# Side-chain swaps in a minibinder for a Streptomyces acyl carrier protein

The site on this Streptomyces acyl carrier protein posed a problem of mixed chemistry. Exposed leucines and valines lay beside serines and long basic side chains, so a binder had to cover a nonpolar surface while accommodating its polar neighbours. No binding was measured; all structures and outcomes were computed.

Target sequence: MSTQQTKSTAEGTEAAHLDQVLAIVRAALGKPGLTPDDEVMDYGGTSLSVVLILSKLKNELGLGVDLRALDGSVTARSLVRASR

Starting binder, 64 residues: MSILDIARELFRPYPYEELRSDKSKIIKKYAKELAAYNGHEEDIKEVISELIDIVIEDEEEEEQ

Modelled complex:
Amino acid sequence: MSTQQTKSTAEGTEAAHLDQVLAIVRAALGKPGLTPDDEVMDYGGTSLSVVLILSKLKNELGLGVDLRALDGSVTARSLVRASR
Amino acid sequence: MSILDIARELFRPYPYEELRSDKSKIIKKYAKELAAYNGHEEDIKEVISELIDIVIEDEEEEEQ
Repeated sequence: MSTQQTKSTAEGTEAAHLDQVLAIVRAALGKPGLTPDDEVMDYGGTSLSVVLILSKLKNELGLGVDLRALDGSVTARSLVRASR
Repeated sequence: MSILDIARELFRPYPYEELRSDKSKIIKKYAKELAAYNGHEEDIKEVISELIDIVIEDEEEEEQ
């Protein structure tokens, strides 16, 4: 029953990654007051901004977002929840 | 706006058949264009490839 050692960090990282992801989204949009639940496309985002954000999540944080798990609007929180 | 809606907006200039047949050409075009904004070209290519696939899959499901 000792199979959780290598995976336990994934369970605790959602909250830790939210701050990092939010910082990337805020910088990409130029919106330092953006909340985790604000929709990127409603706060100055474009389709190109979303591409850049996703690429930065991969490059800077090592987060792969499962785009098919984005079951709603694109927000910092939904990006974190769809990442692993 | 969903990720599918975002992808359709991004690829609006390209008919569905072109997304299927010229995928790598379209990836290179967007990656080159976006790399000018201090993007990381290889990561951009991967994101664009995934977004193209989402549009293709959605179109194929609706045609079933």

The binder met the target mainly through helices 1, 3 and 4. Each candidate carried several swaps, all in the binder, and was compared with the reference, the best design up to that point.

## 1. Positions 3, 6, 47 and 53

Ile3, which touched target Leu70, was changed to Ala, and Ile6, seated among target Met41, Ser47, Val50 and Val74, to Pro. Val47, against target Val51, Leu54, Ser55 and Lys58, went to Ile, and the peripheral Asp53 to Leu.

The candidate was predicted to bind far worse. Of the old partners, Pro6 kept only target Ser47, while Ala3 shifted to target Leu67 and Ile47 lost target Lys58. Proline probably both distorted helix 1 and left a nonpolar patch uncovered.

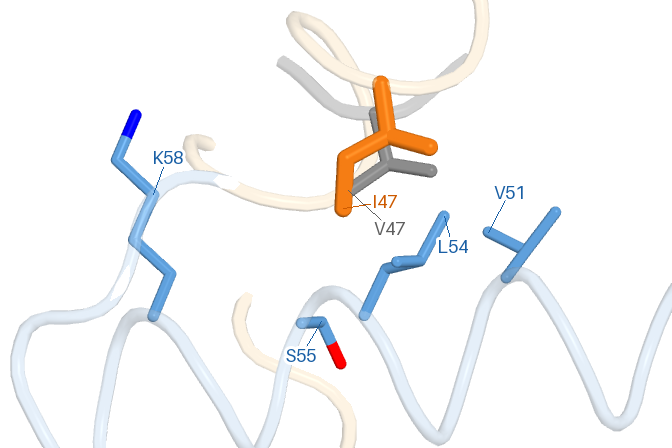
Val47 to Ile beside target Val51, Leu54, Ser55 and Lys58, with the old side chain gray, the new one orange and target residues blue. Here and below, any dashes link polar atoms that lie close in one sampled model; the description keeps to bonds found in a majority of the models.

## 2. Positions 30, 51 and 57

The swaps were Tyr30 to Glu, Leu51 to Gln and Glu57 to Tyr. The old residues had respectively covered target Leu48, touched target Leu67 and formed a salt bridge with target Arg68.

Predicted affinity fell sharply, and the binder could not be placed reliably. Facing two leucines with polar groups while removing a charge pair plausibly explained this.

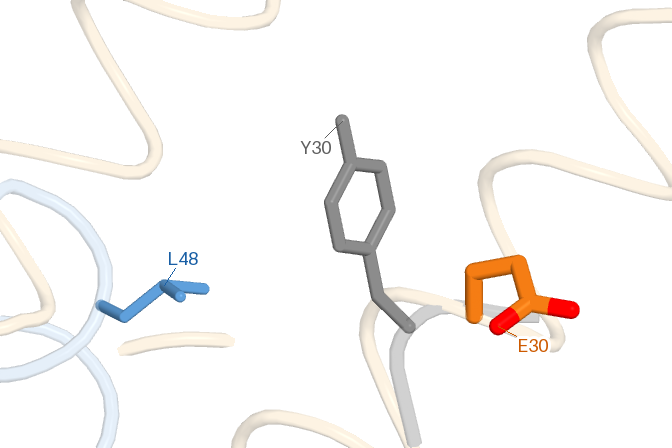
Tyr30 to Glu near target Leu48, with the variant overlaid on the earlier pose.

## 3. Positions 34, 50, 53 and 54

Leu34, on target Leu48 and Val51, became Ile, and Glu50, paired with target Lys58, became Ala. Asp53, grazing target Arg68, went to Asn, and Ile54, on target Leu67, to Glu.

This candidate underperformed in silico, although Ile34 added target Leu52 and Glu54 formed a salt bridge with target Arg68. Position 50 lost its own salt bridge, and holding a carboxylate against target Leu67 may have been costly.

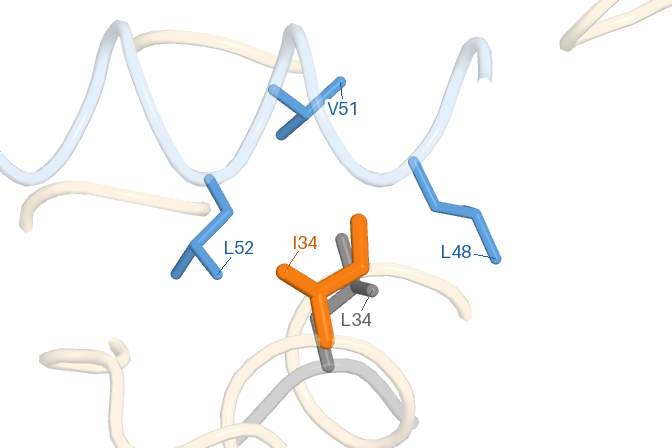
Leu34 to Ile with target Leu48, Val51 and Leu52.

## 4. Positions 2, 47, 50 and 51

Ser2, skimming target Gly72, was changed to Asn, and the central Val47 again to Ile. Glu50, the partner of target Lys58, went to Asn, and Leu51, on target Leu67, to Phe.

The ranking was essentially unchanged, and the reference stayed. Phe51 spread across target Val51, Leu54 and Leu67, while Asn50 exchanged the salt bridge for contact with target Leu67. Gains and losses may have cancelled. Ile47 was tolerated here, suggesting that the other swaps drove the first candidate's decline.

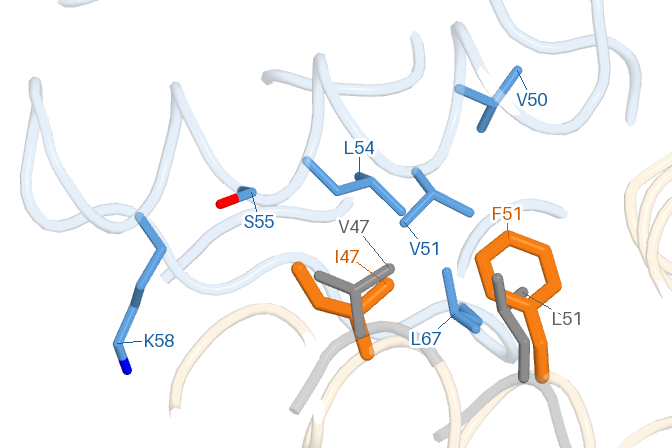
Val47 to Ile and Leu51 to Phe among target Val50, Val51, Leu54, Ser55, Lys58 and Leu67.

## 5. Positions 1, 37, 39 and 40

Four loop residues changed: Met1 to Ser, Tyr37 to Glu, Gly39 to Val and His40 to Ala. Met1 had rested on target Met41, Tyr37 and Gly39 had only brushed target Leu52, and His40 had hydrogen-bonded to target Asn59.

The candidate was predicted to bind better and became the reference, carrying all four swaps forward. Ser1 retained target Met41, Glu37 settled against target Leu52, and Val39 reached target Ser55 and Lys56. A closer-fitting loop seemingly outweighed the hydrogen bond lost with His40.

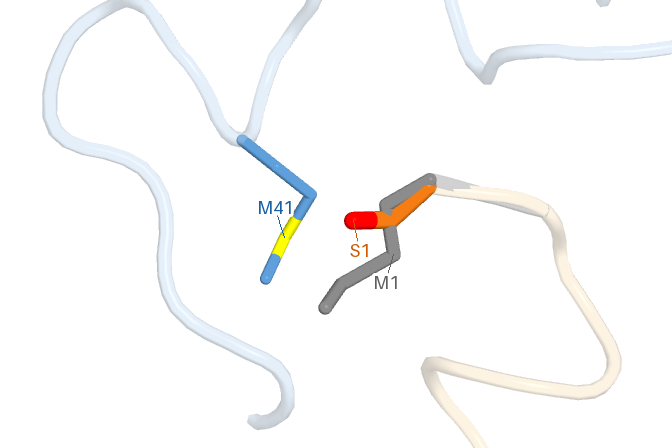
Met1 to Ser beside target Met41.

## 6. Positions 33 and 54

Glu33, lying on target Leu48, was changed to Ala, and Ile54, against target Leu67 and Arg68, to Leu.

Predicted affinity held about level, and neither swap was kept. Ala33 made no lasting contact and Leu54 only grazed target Arg68. Binder Leu10 regained contact with target Leu48, perhaps compensating.

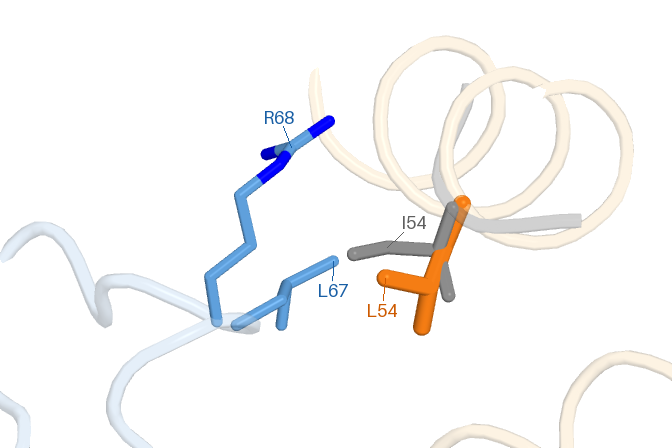
Ile54 to Leu with target Leu67 and Arg68.

## 7. Positions 6 and 34

Ile6, in its patch around target Val50 and Val74, was shortened to Val. Leu34, spanning target Leu48, Val51 and Leu52, went to His.

By the model, this candidate was less likely to bind. Val6 fell short of target Val74, and His34 retained only target Leu48. New backbone hydrogen bonds from binder Ser1 apparently could not repay the lost nonpolar coverage.

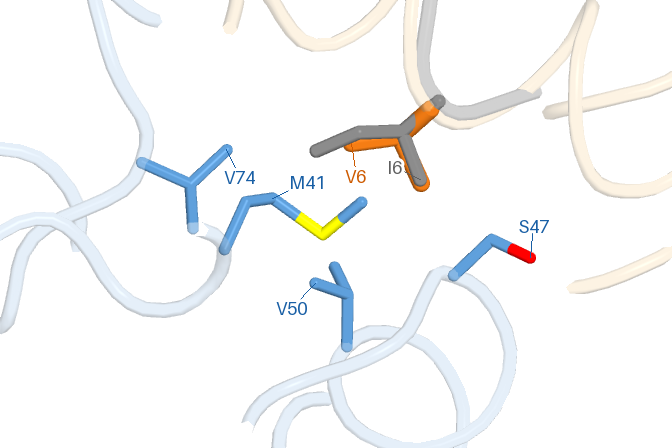
Ile6 to Val among target Met41, Ser47, Val50 and Val74.

## 8. Positions 10, 34 and 46

The swaps were Leu10 to Glu, Leu34 to Val and Glu46 to Tyr. Leu10 had touched target Ser47, Leu34 had covered target Leu48, Val51 and Leu52, and Glu46 had paired with target Lys58.

The candidate ranked far worse. Glu10 hydrogen-bonded to target Ser47, but Val34 lost steady contact and Tyr46 met the lysine without a complementary charge. Uncovering the nonpolar ridge and bringing an acid near it probably both hurt.

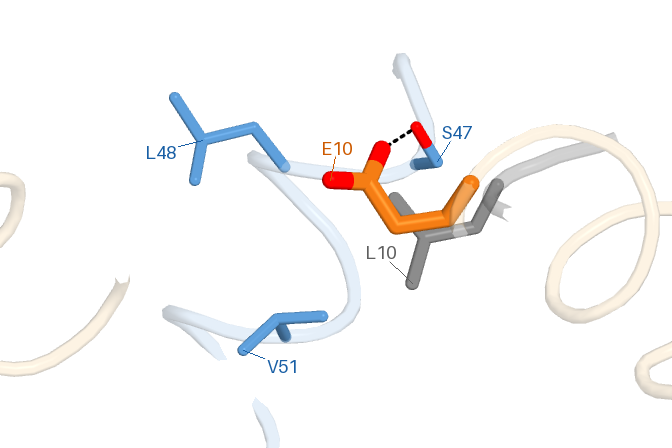
Leu10 to Glu near target Ser47, Leu48 and Val51.

## 9. Positions 33 and 47

Glu33, on target Leu48, again went to Ala. Val47, against target Val51, Leu54, Ser55 and Lys58, went to Gln.

Predicted affinity fell. Gln47 held only target Leu54 and Ser55. Because Ala33 had been tolerated in candidate 6, the likelier cause was a polar amide at a site suited to branched hydrocarbon.

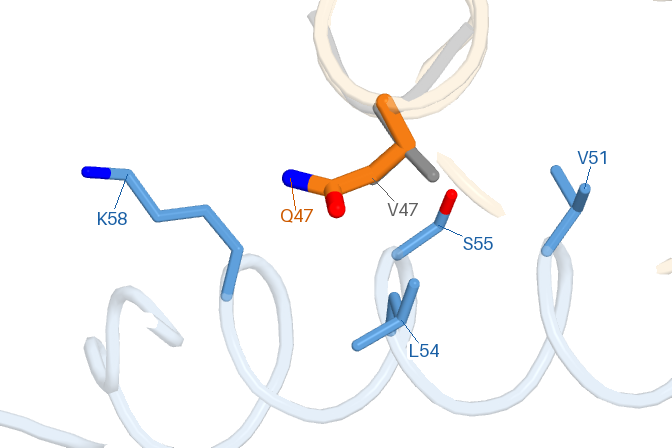
Val47 to Gln with target Val51, Leu54, Ser55 and Lys58.

## 10. Positions 30, 37 and 43

Tyr30, on target Leu48, became Leu, and Glu37, on target Leu52, became Met. Asp43, against target Ser55, Lys58 and Asn59, went to Tyr.

The candidate underperformed badly in silico. Leu30 lost steady contact, whereas Met37 kept its partner. Tyr43 left target Asn59, reached target Leu54 and hydrogen-bonded to the backbone of target Val65. Its bulk may have displaced the adjacent loop, since binder Val39 lost target Ser55 and Lys56.

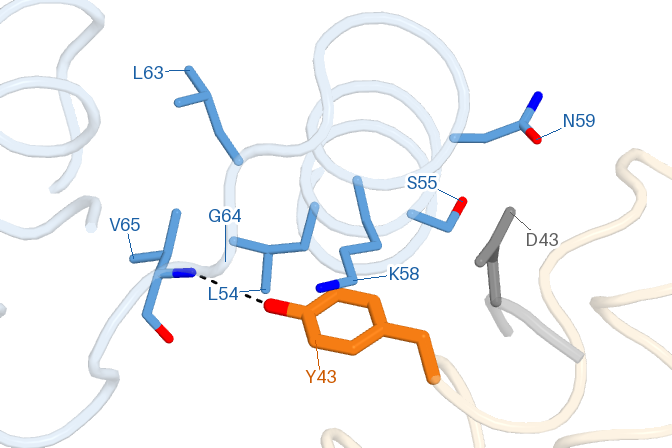
Ile-free view aside, Asp43 to Tyr is shown with target Leu54, Ser55, Lys58, Asn59 and Val65.

## 11. Positions 6, 33, 44 and 48

Ile6, which also made a backbone hydrogen bond to target Ser47, was changed to Phe, and Glu33, on target Leu48, to Val. Ile44, brushing target Ser55, went to Val, and Ile48, on target Val51, to Ala.

This design was predicted to bind worse. Val33 and Ala48 kept their partners. Phe6 retained target Met41, Val50 and Val74 but lost target Ser47, and neighbouring contacts rearranged, suggesting that the ring shifted helix 1.

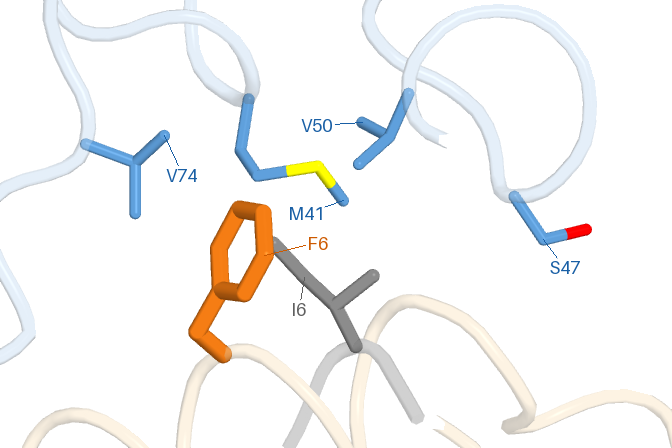
Ile6 to Phe among target Met41, Ser47, Val50 and Val74.

## 12. Positions 43, 54 and 57

Asp43, against target Ser55, Lys58 and Asn59, was lengthened to Glu. Ile54, on target Leu67 and Arg68, went to Trp, and Glu57, paired with target Arg68, to Asp.

Predicted affinity dropped steeply. Glu43 touched only target Asn59, and Trp54 found no new partners. Asp57 lost the salt bridge, probably for lack of reach. Preserving charge had not preserved the contacts.

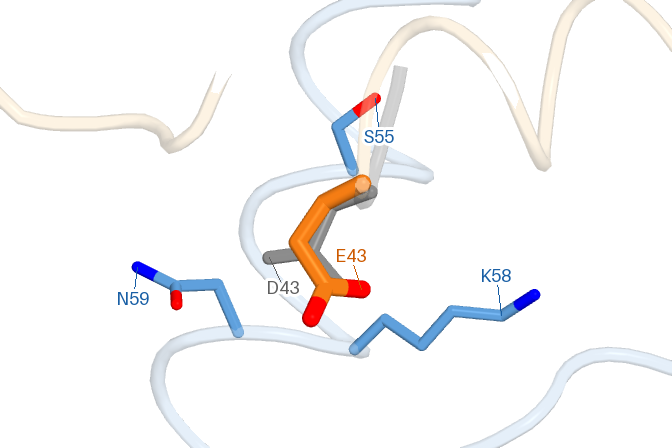
Asp43 to Glu beside target Ser55, Lys58 and Asn59.

## 13. Positions 33, 43 and 50

The swaps were Glu33 to Ala, Asp43 to Ile and Glu50 to Asp. Glu33 had lain on target Leu48, and Asp43 against target Ser55, Lys58 and Asn59. Glu50 had paired with target Lys58 and touched target Leu67.

The candidate outperformed the reference in silico and replaced it, with all three swaps retained. Ile43 kept the aspartate's partners, and binder Val39 gained target Asn59. Ala33 and Asp50 made only glancing contact, without the salt bridge. Isoleucine may have suited the hydrocarbon stem of target Lys58 while being easier to bury, though its contribution was not isolated.

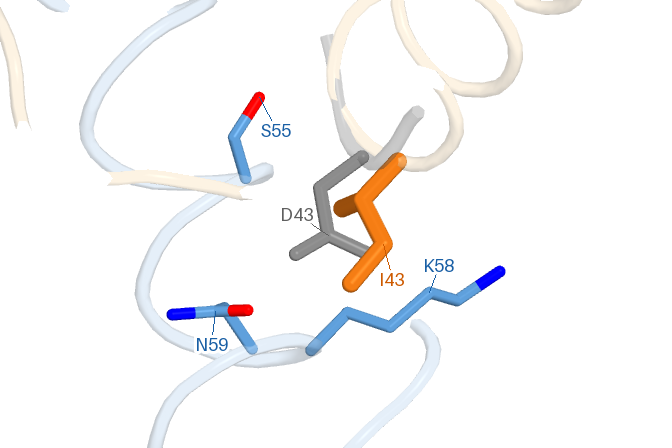
Asp43 to Ile beside target Ser55, Lys58 and Asn59.

## 14. Positions 34, 37 and 50

Leu34, on target Leu48 and Val51, became Lys, and Glu37, on target Leu52, became Asp. Asp50, skimming target Leu67, went to Tyr.

The candidate was much less likely to bind, by the model, and no dependable pose emerged. A charge on the nonpolar ridge was a plausible cause, consistent with the declines accompanying other replacements of Leu34.

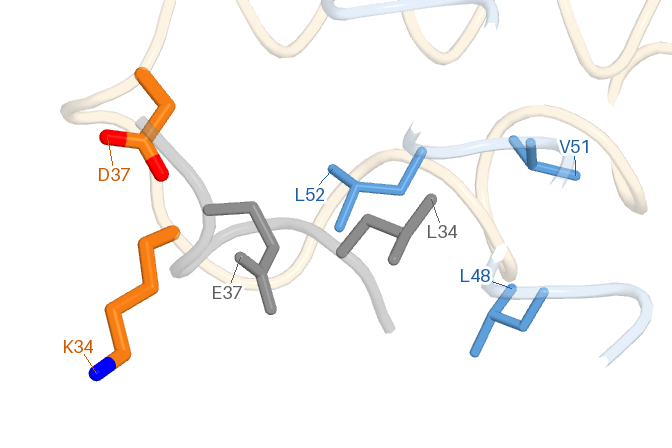
Leu34 to Lys and Glu37 to Asp near target Leu48, Val51 and Leu52, overlaid on the earlier pose.

## 15. Positions 3, 10, 37 and 44

Ile3, on target Leu70 and Val74, was changed to Thr, and Leu10, on target Ser47 and Leu48, to Lys. Glu37, on target Leu52, went to Gln, and Ile44, grazing target Ser55, to Glu.

This candidate ranked far worse, and its placement was uncertain. Three aliphatic side chains had become polar or charged, which probably weakened the interface and perhaps the binder's fold.

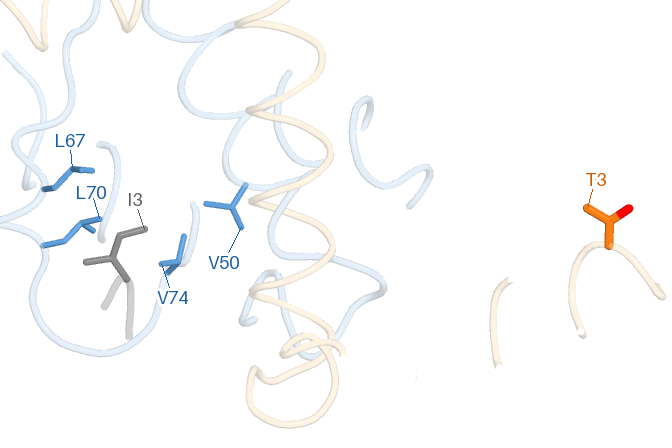
Ile3 to Thr near target Val50, Leu67, Leu70 and Val74, overlaid on the earlier pose.

## 16. Positions 23 and 48

Lys23, in helix 3 and without lasting target contact, went to Pro. Ile48, against target Val51, went to Val.

Predicted affinity rose, and both swaps entered the reference. Pro23 stayed off the interface and Val48 only brushed target Val51. Binder Leu10 moved from target Leu48 to Val51, while binder Ile3 gained target Leu67 and binder Tyr30 regained target Leu48. The swapped residues' own contacts did not explain the gain; a small reseating of the helices was possible.

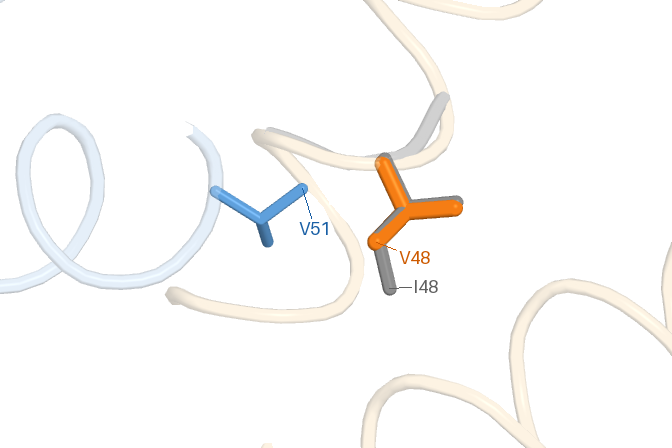
Ile48 to Val beside target Val51.

## Final design and what the predictions favored

Candidate 16 was the best overall, combining its swaps with those of candidates 5 and 13. It ranked far better than the start and had a confidently predicted interface.

Final binder: SSILDIARELFRPYPYEELRSDPSKIIKKYAKALAAENVAEEIIKEVVSDLIDIVIEDEEEEEQ

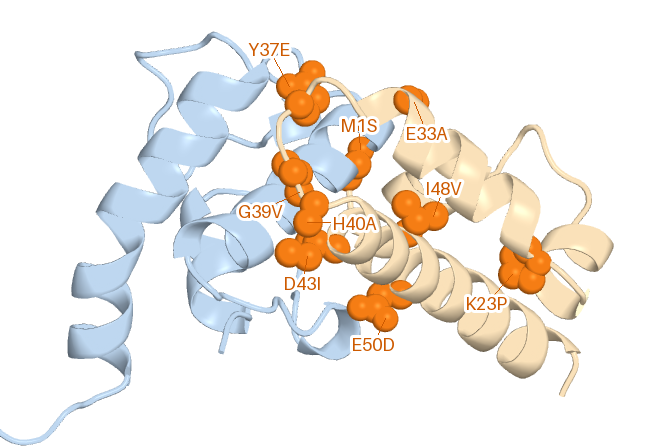
The final complex, with the target pale blue, the binder pale orange and side chains differing from the start as orange spheres.

The predictions favored medium-sized aliphatic side chains across the interface. In binder helix 1, Ile3 covered target Leu67 and Leu70, Ile6 sat among target Met41, Ser47, Val50 and Val74, and Leu10 met target Ser47 and Val51. Binder Leu34 spanned target Leu48, Val51 and Leu52, with binder Tyr30 alongside. In helix 4, Val47 lay on target Val51, Leu54 and Ser55, and Leu51 and Ile54 on target Leu67; Ile47, Phe51 and Leu54 were tolerated in the binder.

Around target Ser55, Lys58 and Asn59, the better-ranked designs used compact branched residues at binder positions 39 and 43. Glutamates at binder positions 46 and 57 paired with target Lys58 and Arg68, whereas the salt bridge from position 50 appeared dispensable.

Although swaps were only tested in groups, the predictions argued against replacing binder Ile6 or Leu34, putting polar or charged groups at positions 3, 10, 47 or 51, shortening Glu57, and placing large rings at 43 or 54. New hydrogen bonds did not rescue candidates that gave up nonpolar coverage.